# Tuning a minibinder against a bacterial DUF7710 protein

The starting design is a 73-residue helical minibinder that lays its first two helices against a bacterial DUF7710 domain-containing protein. All structures and binding effects here come from computer prediction, not laboratory experiments.

Target sequence: MPSIHNPDSIWVFHGEAAQFSGGLFSTKVNAEDWITRHQLTGILTRYPLDTGVYDWAIDRQYFQPRKEYQRSPRFIGRFTSASQEHEHYVNGKREGDSDEFSTETGNDVSDQ

Starting binder: DFYDEFAEFFIQQMSAAESPRDAEYFFHQLSRNLSPGELAGLIRSVEPNVSSLSPRTRRYFRAFKREFLRRYR

Modelled complex:
């Protein structure tokens, strides 16, 4: 039986340098509408629903515990993943939405 | 010595990243749990062995450092 009305994830917004999340949203569209309406700057991050991020990352092979401390409760409870889906906003606008230079040659930056 | 406990985890995450934007995002994730001093310490833990990282992972580490400097300069 397909689950049509149950989201698999939640979108969580953190404002600039915020310790607390500013909102949790069942859909990205709802989050973006709110971010746009208030002209917010921050990051919107996708979290798995009913699955801890540590377990999610292992299941998706984004993380592999290699040392015993990485299986400890302290590590698991503080875990975050660089592989979670995310969007960056500045003044209500998604960064990269107006990127029109898909093939701009010679705009390569420093060589270091 | 290579890394403290957290530096090893950090390198694994940077190795799994797919773009410099993932590294910038990861900085902001960590900055909610770590003080500026702790973040600086993490960077110092990685720096001595940066040459042993793949070119891709080094690029992501540089993006992470750039975000740190942007935030705390």

On binder helix 1, F9 nestles among the target's aromatic F63, F75 and F79. On helix 2, Y25 lies across the target's I43, T45, A82 and H86, while F26 covers its T80, S81 and A82.

Each mutant is compared with the baseline, the best design so far. Changed positions always belong to the binder, and the residues they touch belong to the target.

## F to I at position 9, D to L at position 22

F9 sits in the target's aromatic cluster, and D22 hydrogen-bonds to H86. Together, these changes are a predicted loss for binding.

I9 reaches only F75, L22 rests on A82, and the binder shifts. Isoleucine probably fills the cluster less well than a ring, though the missing H86 bond may also matter.

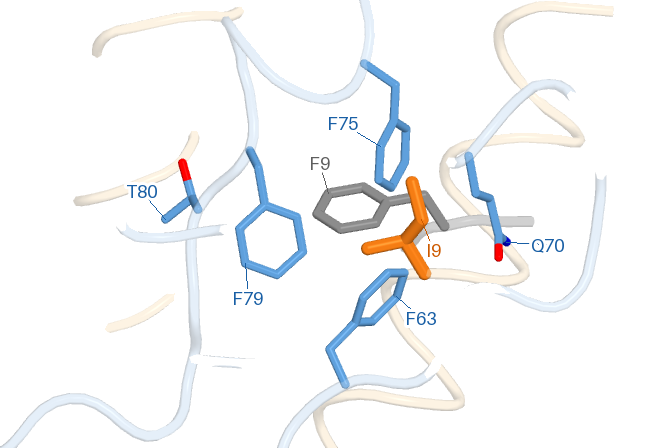
F to I at position 9 near target F63, F75 and F79, with the old side chain gray, the new one orange and target residues blue. Throughout, dashed lines are the polar contacts of just the one model drawn; only those that persist from model to model count as bonds in the text.

## E to R at position 8, Y to H at position 25, R to I at position 32

E8 forms a salt bridge with K67, Y25 spans its patch and bonds to the S81 backbone, and R32 leans on H14. Per the model, binding moves downward.

This mutant has no reliable placement on the target, so its contacts cannot be read. Putting a positive charge beside K67 is one suspect, and shrinking the tyrosine is another.

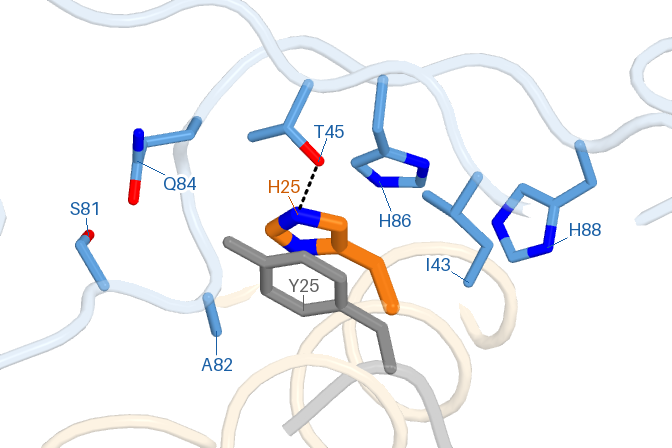
Y to H at position 25, with target I43, T45, A82 and H86.

## Y to R at position 25, L to F at position 30

Y25 covers a broad surface, whereas L30 only grazes T80. The mutant's predicted affinity is seemingly lower than the baseline's.

R25 keeps most of tyrosine's contacts but loses A82, and F30 settles against T80. A flexible, charged chain may be a poor substitute for a flat ring here.

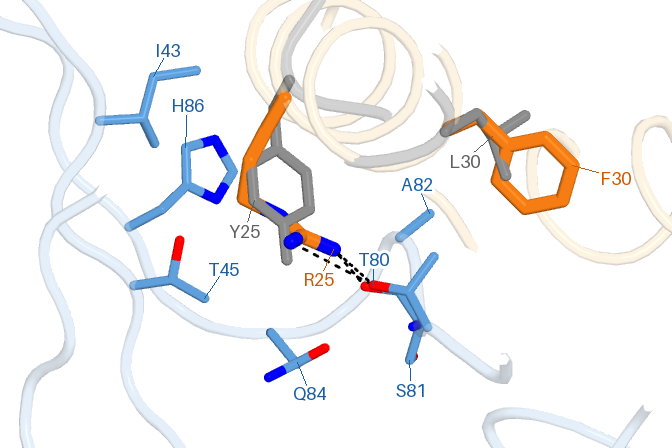
Y to R at position 25 and L to F at position 30, with target I43, T45, T80 and H86.

## Y to A at position 25, R to K at position 32

Y25 fills the space around I43, T45 and A82, and R32 touches H14. The model suggests that these changes leave affinity lower than before.

K32 still meets H14, but A25 retains only H86. The lost tyrosine surface is the likelier cause.

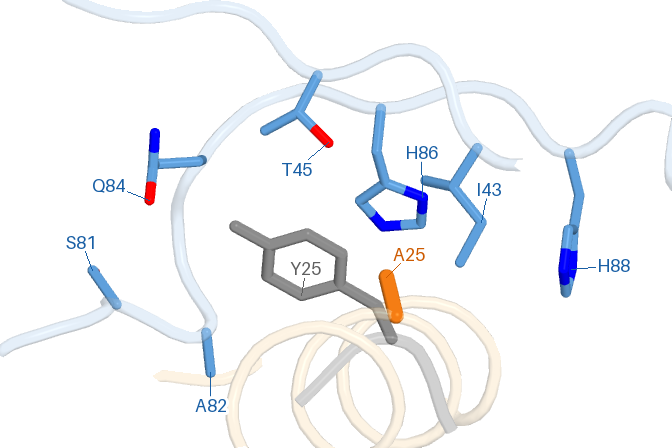
Y to A at position 25, with target I43, T45, A82 and H86.

## E to D at position 5, L to V at position 30

E5 rests on Y69 and bonds to it through the backbone, while L30 brushes T80. The mutant is predicted to keep roughly the same affinity.

D5 stays on Y69, its backbone bond moves to Q70, and V30 remains peripheral. The binder's Y25 loses its bond to S81, apparently at little cost.

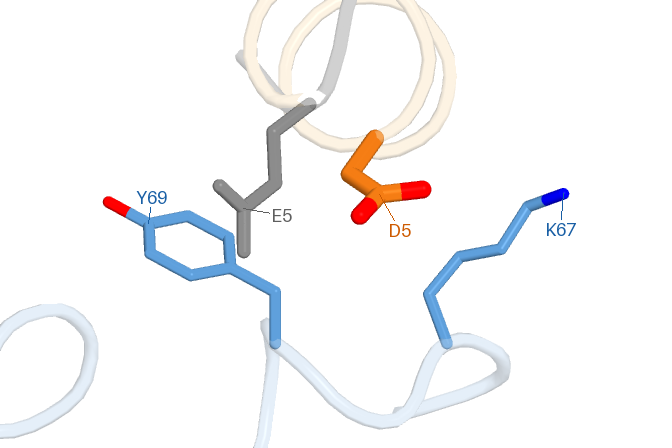
E to D at position 5, with target K67 and Y69.

## E to W at position 5, F to W at position 9, A to M at position 16

E5 touches Y69, F9 occupies the aromatic cluster, and A16 scarcely reaches Y62 and S83. In this mutant, the binder's modelled hold is stronger, and it becomes the baseline.

W5 spreads over K67, Y69, Q70 and F75, M16 lies against Y62, and W9 keeps phenylalanine's partners. Extra nonpolar coverage at positions 5 and 16 plausibly helps, although no change is tested alone.

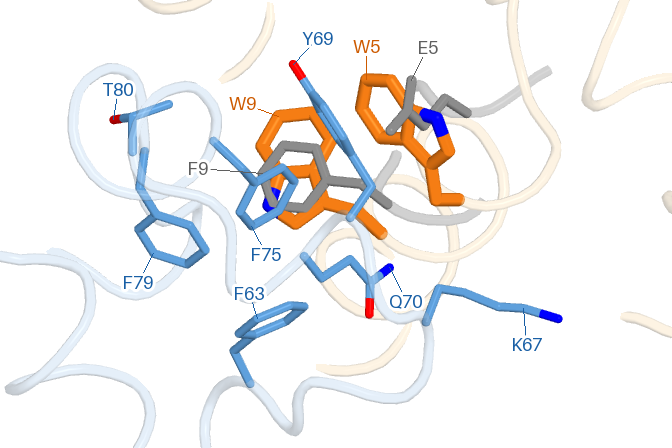
F to W at position 9 and E to W at position 5, with target F63, Y69, F75 and F79.

## P to D at position 20, R to K at position 21

P20 has no lasting target contact, and R21 rests against H88. The pair is a predicted gain for binding and is carried forward.

K21 keeps H88, reaches G96 and forms a salt bridge with E95. That pairing may help, but so might D20: it stays off the target, yet aspartate often stabilizes the start of a helix.

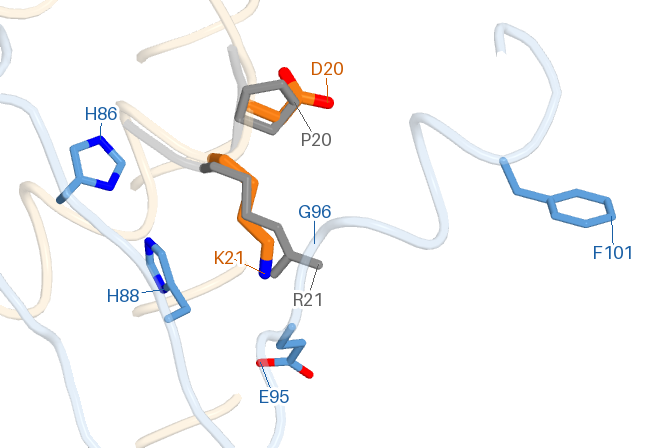
R to K at position 21 and P to D at position 20, with target H88, E95 and G96.

## W to F at position 9, R to H at position 59

W9 contacts F63, F75 and F79, while R59, on helix 4, has no regular partner. Computed binding moves upward, making this the baseline.

F9 touches the same rings, and H59 stays clear. Elsewhere, the binder's K21 settles on E95, its Q29 on T80, and its N33 gains a backbone bond to R78. The smaller ring may let the binder seat better, though H59 could contribute indirectly.

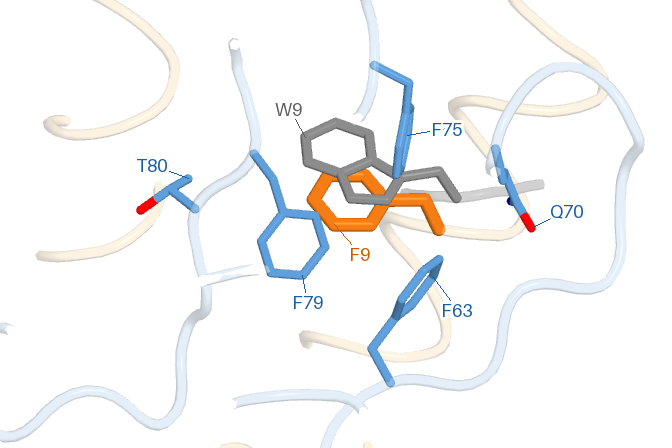
W to F at position 9, with target F63, F75 and F79.

## R to K at position 32, N to R at position 33

R32 now spans H14, A18 and Q19, and N33 sits against R78. Predicted affinity appears far lower than the baseline's.

K32 retains only H14. R33 adds a bond to the R78 backbone, but the binder's K21 and Y25 both lose contacts. Reduced coverage at position 32 and a positive charge beside R78 could each be responsible.

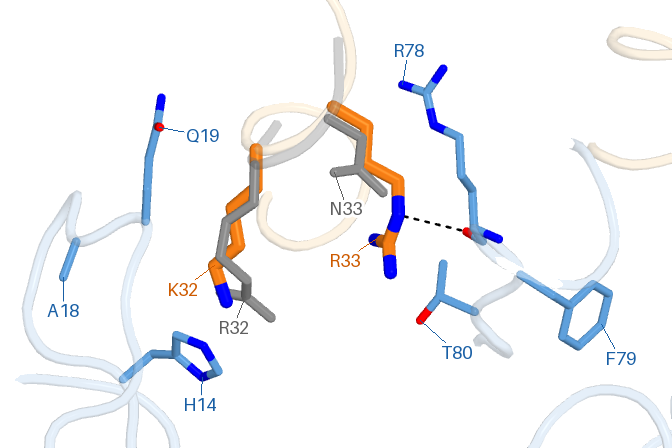
R to K at position 32 and N to R at position 33, with target H14, A18, Q19 and R78.

## E to D at position 18, R to Y at position 71

E18 lies in a loop without a stable target contact, and R71 just skims A17. The model leaves affinity about where it was.

D18 remains unengaged and Y71 is equally marginal, which probably explains the tolerance.

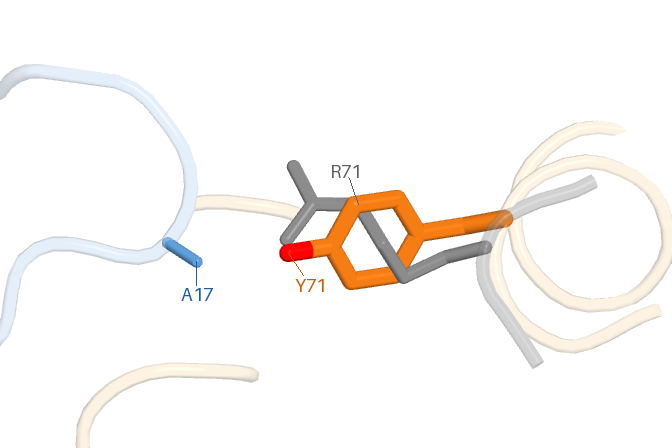
R to Y at position 71, with target A17.

## Q to M at position 29, R to D at position 58

Q29 hydrogen-bonds to Y47 and T80, whereas R58 has no consistent partner. The mutant is predicted to lose affinity.

M29 only brushes those residues, D58 stays away, and the binder's K21 and Y25 lose contacts. Methionine cannot reproduce glutamine's bonds to the target's hydroxyl groups, a likely source of the loss.

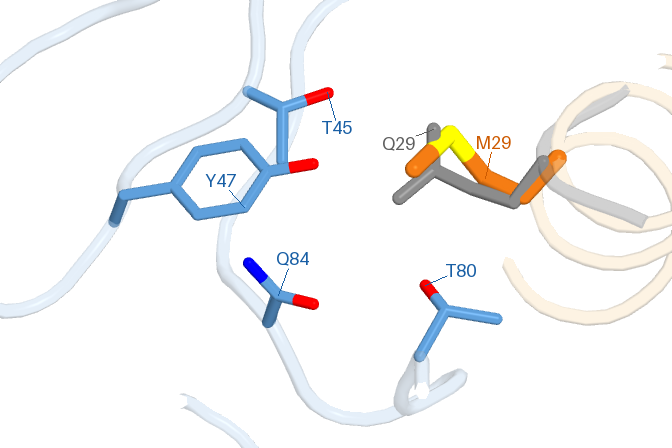
Q to M at position 29, with target Y47 and T80.

## M to N at position 14, R to L at position 62

Neither M14 nor R62 touches the target consistently. In this mutant, the binder's computed hold is far weaker.

The replacements make no lasting contacts either, and the binder's N33 merely rearranges against R78. The contacts do not explain the drop, though disturbing the binder's own fold might.

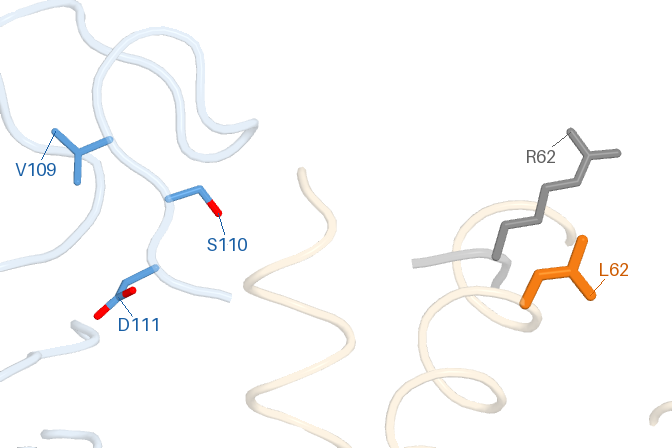
R to L at position 62, with target V109, S110 and D111.

## M to N at position 16, R to L at position 32

M16 lies on Y62, and R32 covers H14, A18 and Q19. These changes amount to a predicted loss for binding.

N16 keeps Y62 and bonds to its backbone, but L32 hardly reaches its neighbors, and the binder's K21 loses contacts. Leucine may be too short and nonpolar for this patch.

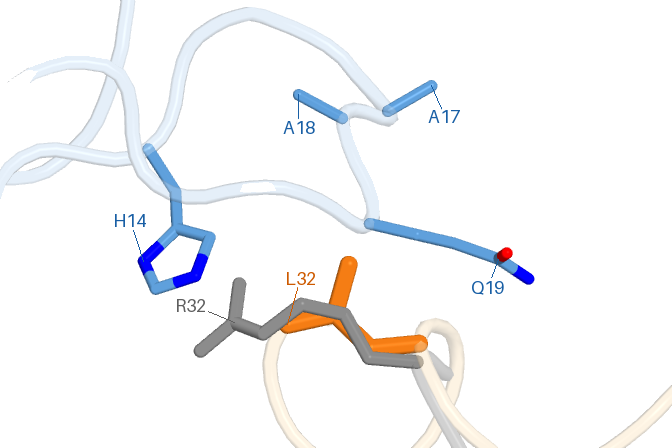
R to L at position 32, with target H14, A17, A18 and Q19.

## D to T at position 4, R to Q at position 32

D4 forms a salt bridge with K67, and R32 extends past H14 to A18 and Q19. According to the model, binding moves sharply downward.

T4 loses the bridge, while Q32 hydrogen-bonds to H14 but gives up A18 and Q19. One new bond seemingly cannot offset losses on both helices.

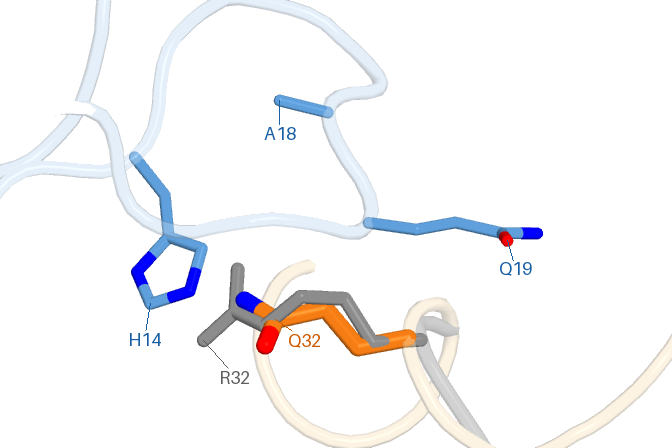
R to Q at position 32, with target H14, A18 and Q19.

## F to W at position 6, N to R at position 33, R to K at position 56

F6 and R56 lack regular target contacts, and N33 rests on R78. The mutant's expected affinity is lower than the baseline's.

W6 reaches F75 and R78, R33 adds contacts with F79 and T80, and K56 stays clear. Other contacts appear too, but the binder's W5 loses F75. Competition between the tryptophans, or arginine beside R78, may outweigh the additions.

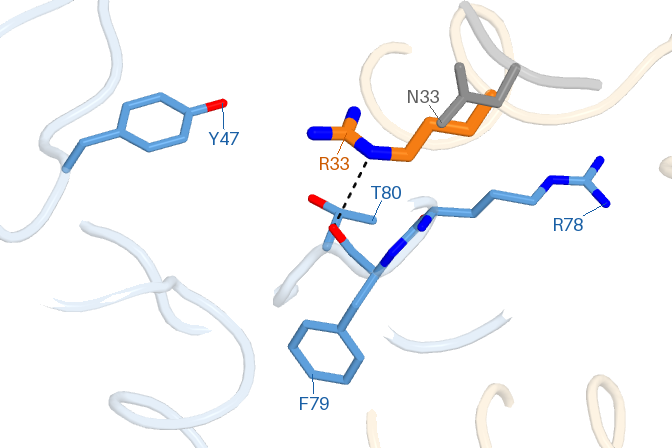
N to R at position 33, with target R78, F79 and T80.

## M to A at position 16, D to P at position 20, K to R at position 21

M16 covers Y62, D20 is off the interface, and K21 engages H88 and E95. The model suggests that restoring these starting residues leaves affinity lower than before.

A16 scarcely reaches Y62, P20 remains unengaged, and R21 loses the backbone bond to H88. Since R21 forms a salt bridge with E95, that pairing alone seems insufficient to explain lysine's apparent advantage.

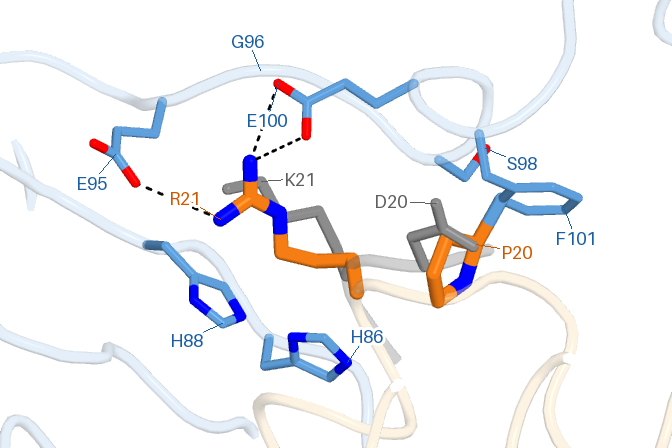
K to R at position 21 and D to P at position 20, with target H88 and E95.

## The final design

The best design is the mutant made by W to F at position 9 and R to H at position 59. It differs from the start by carrying W5, M16, D20, K21 and H59. Its modelled interface is confident, and its predicted binding is far better than the starting design's.

Final binder: DFYDWFAEFFIQQMSMAESDKDAEYFFHQLSRNLSPGELAGLIRSVEPNVSSLSPRTRHYFRAFKREFLRRYR

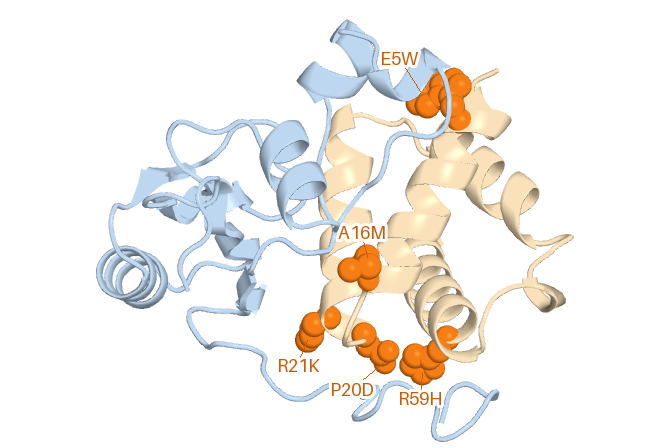
The final complex, with the target pale blue, the binder pale orange and side chains that differ from the start as orange spheres.

## What this target wants

On binder helix 1, the predictions favor phenylalanine at position 9 for the target's aromatic cluster, tryptophan at 5 over Y69 and F75, and methionine at 16 against Y62. Acidic side chains at 4 and 8 complement the target's K67 and R66.

On helix 2, they favor tyrosine at position 25 and a long arginine at 32. Glutamine at 29 and aspartate at 22 supply hydrogen bonds, while lysine at 21, with aspartate at 20, suits the target's H88 and E95. The binder's F26 also sits in the interface but is never varied.

The predictions argue against replacing binder Y25 or R32, removing the polar group at 29, placing arginine at 33, or assuming that noncontacting positions such as 14 and 62 are free to change. Because every mutant combines changes, these single-position preferences remain inferences.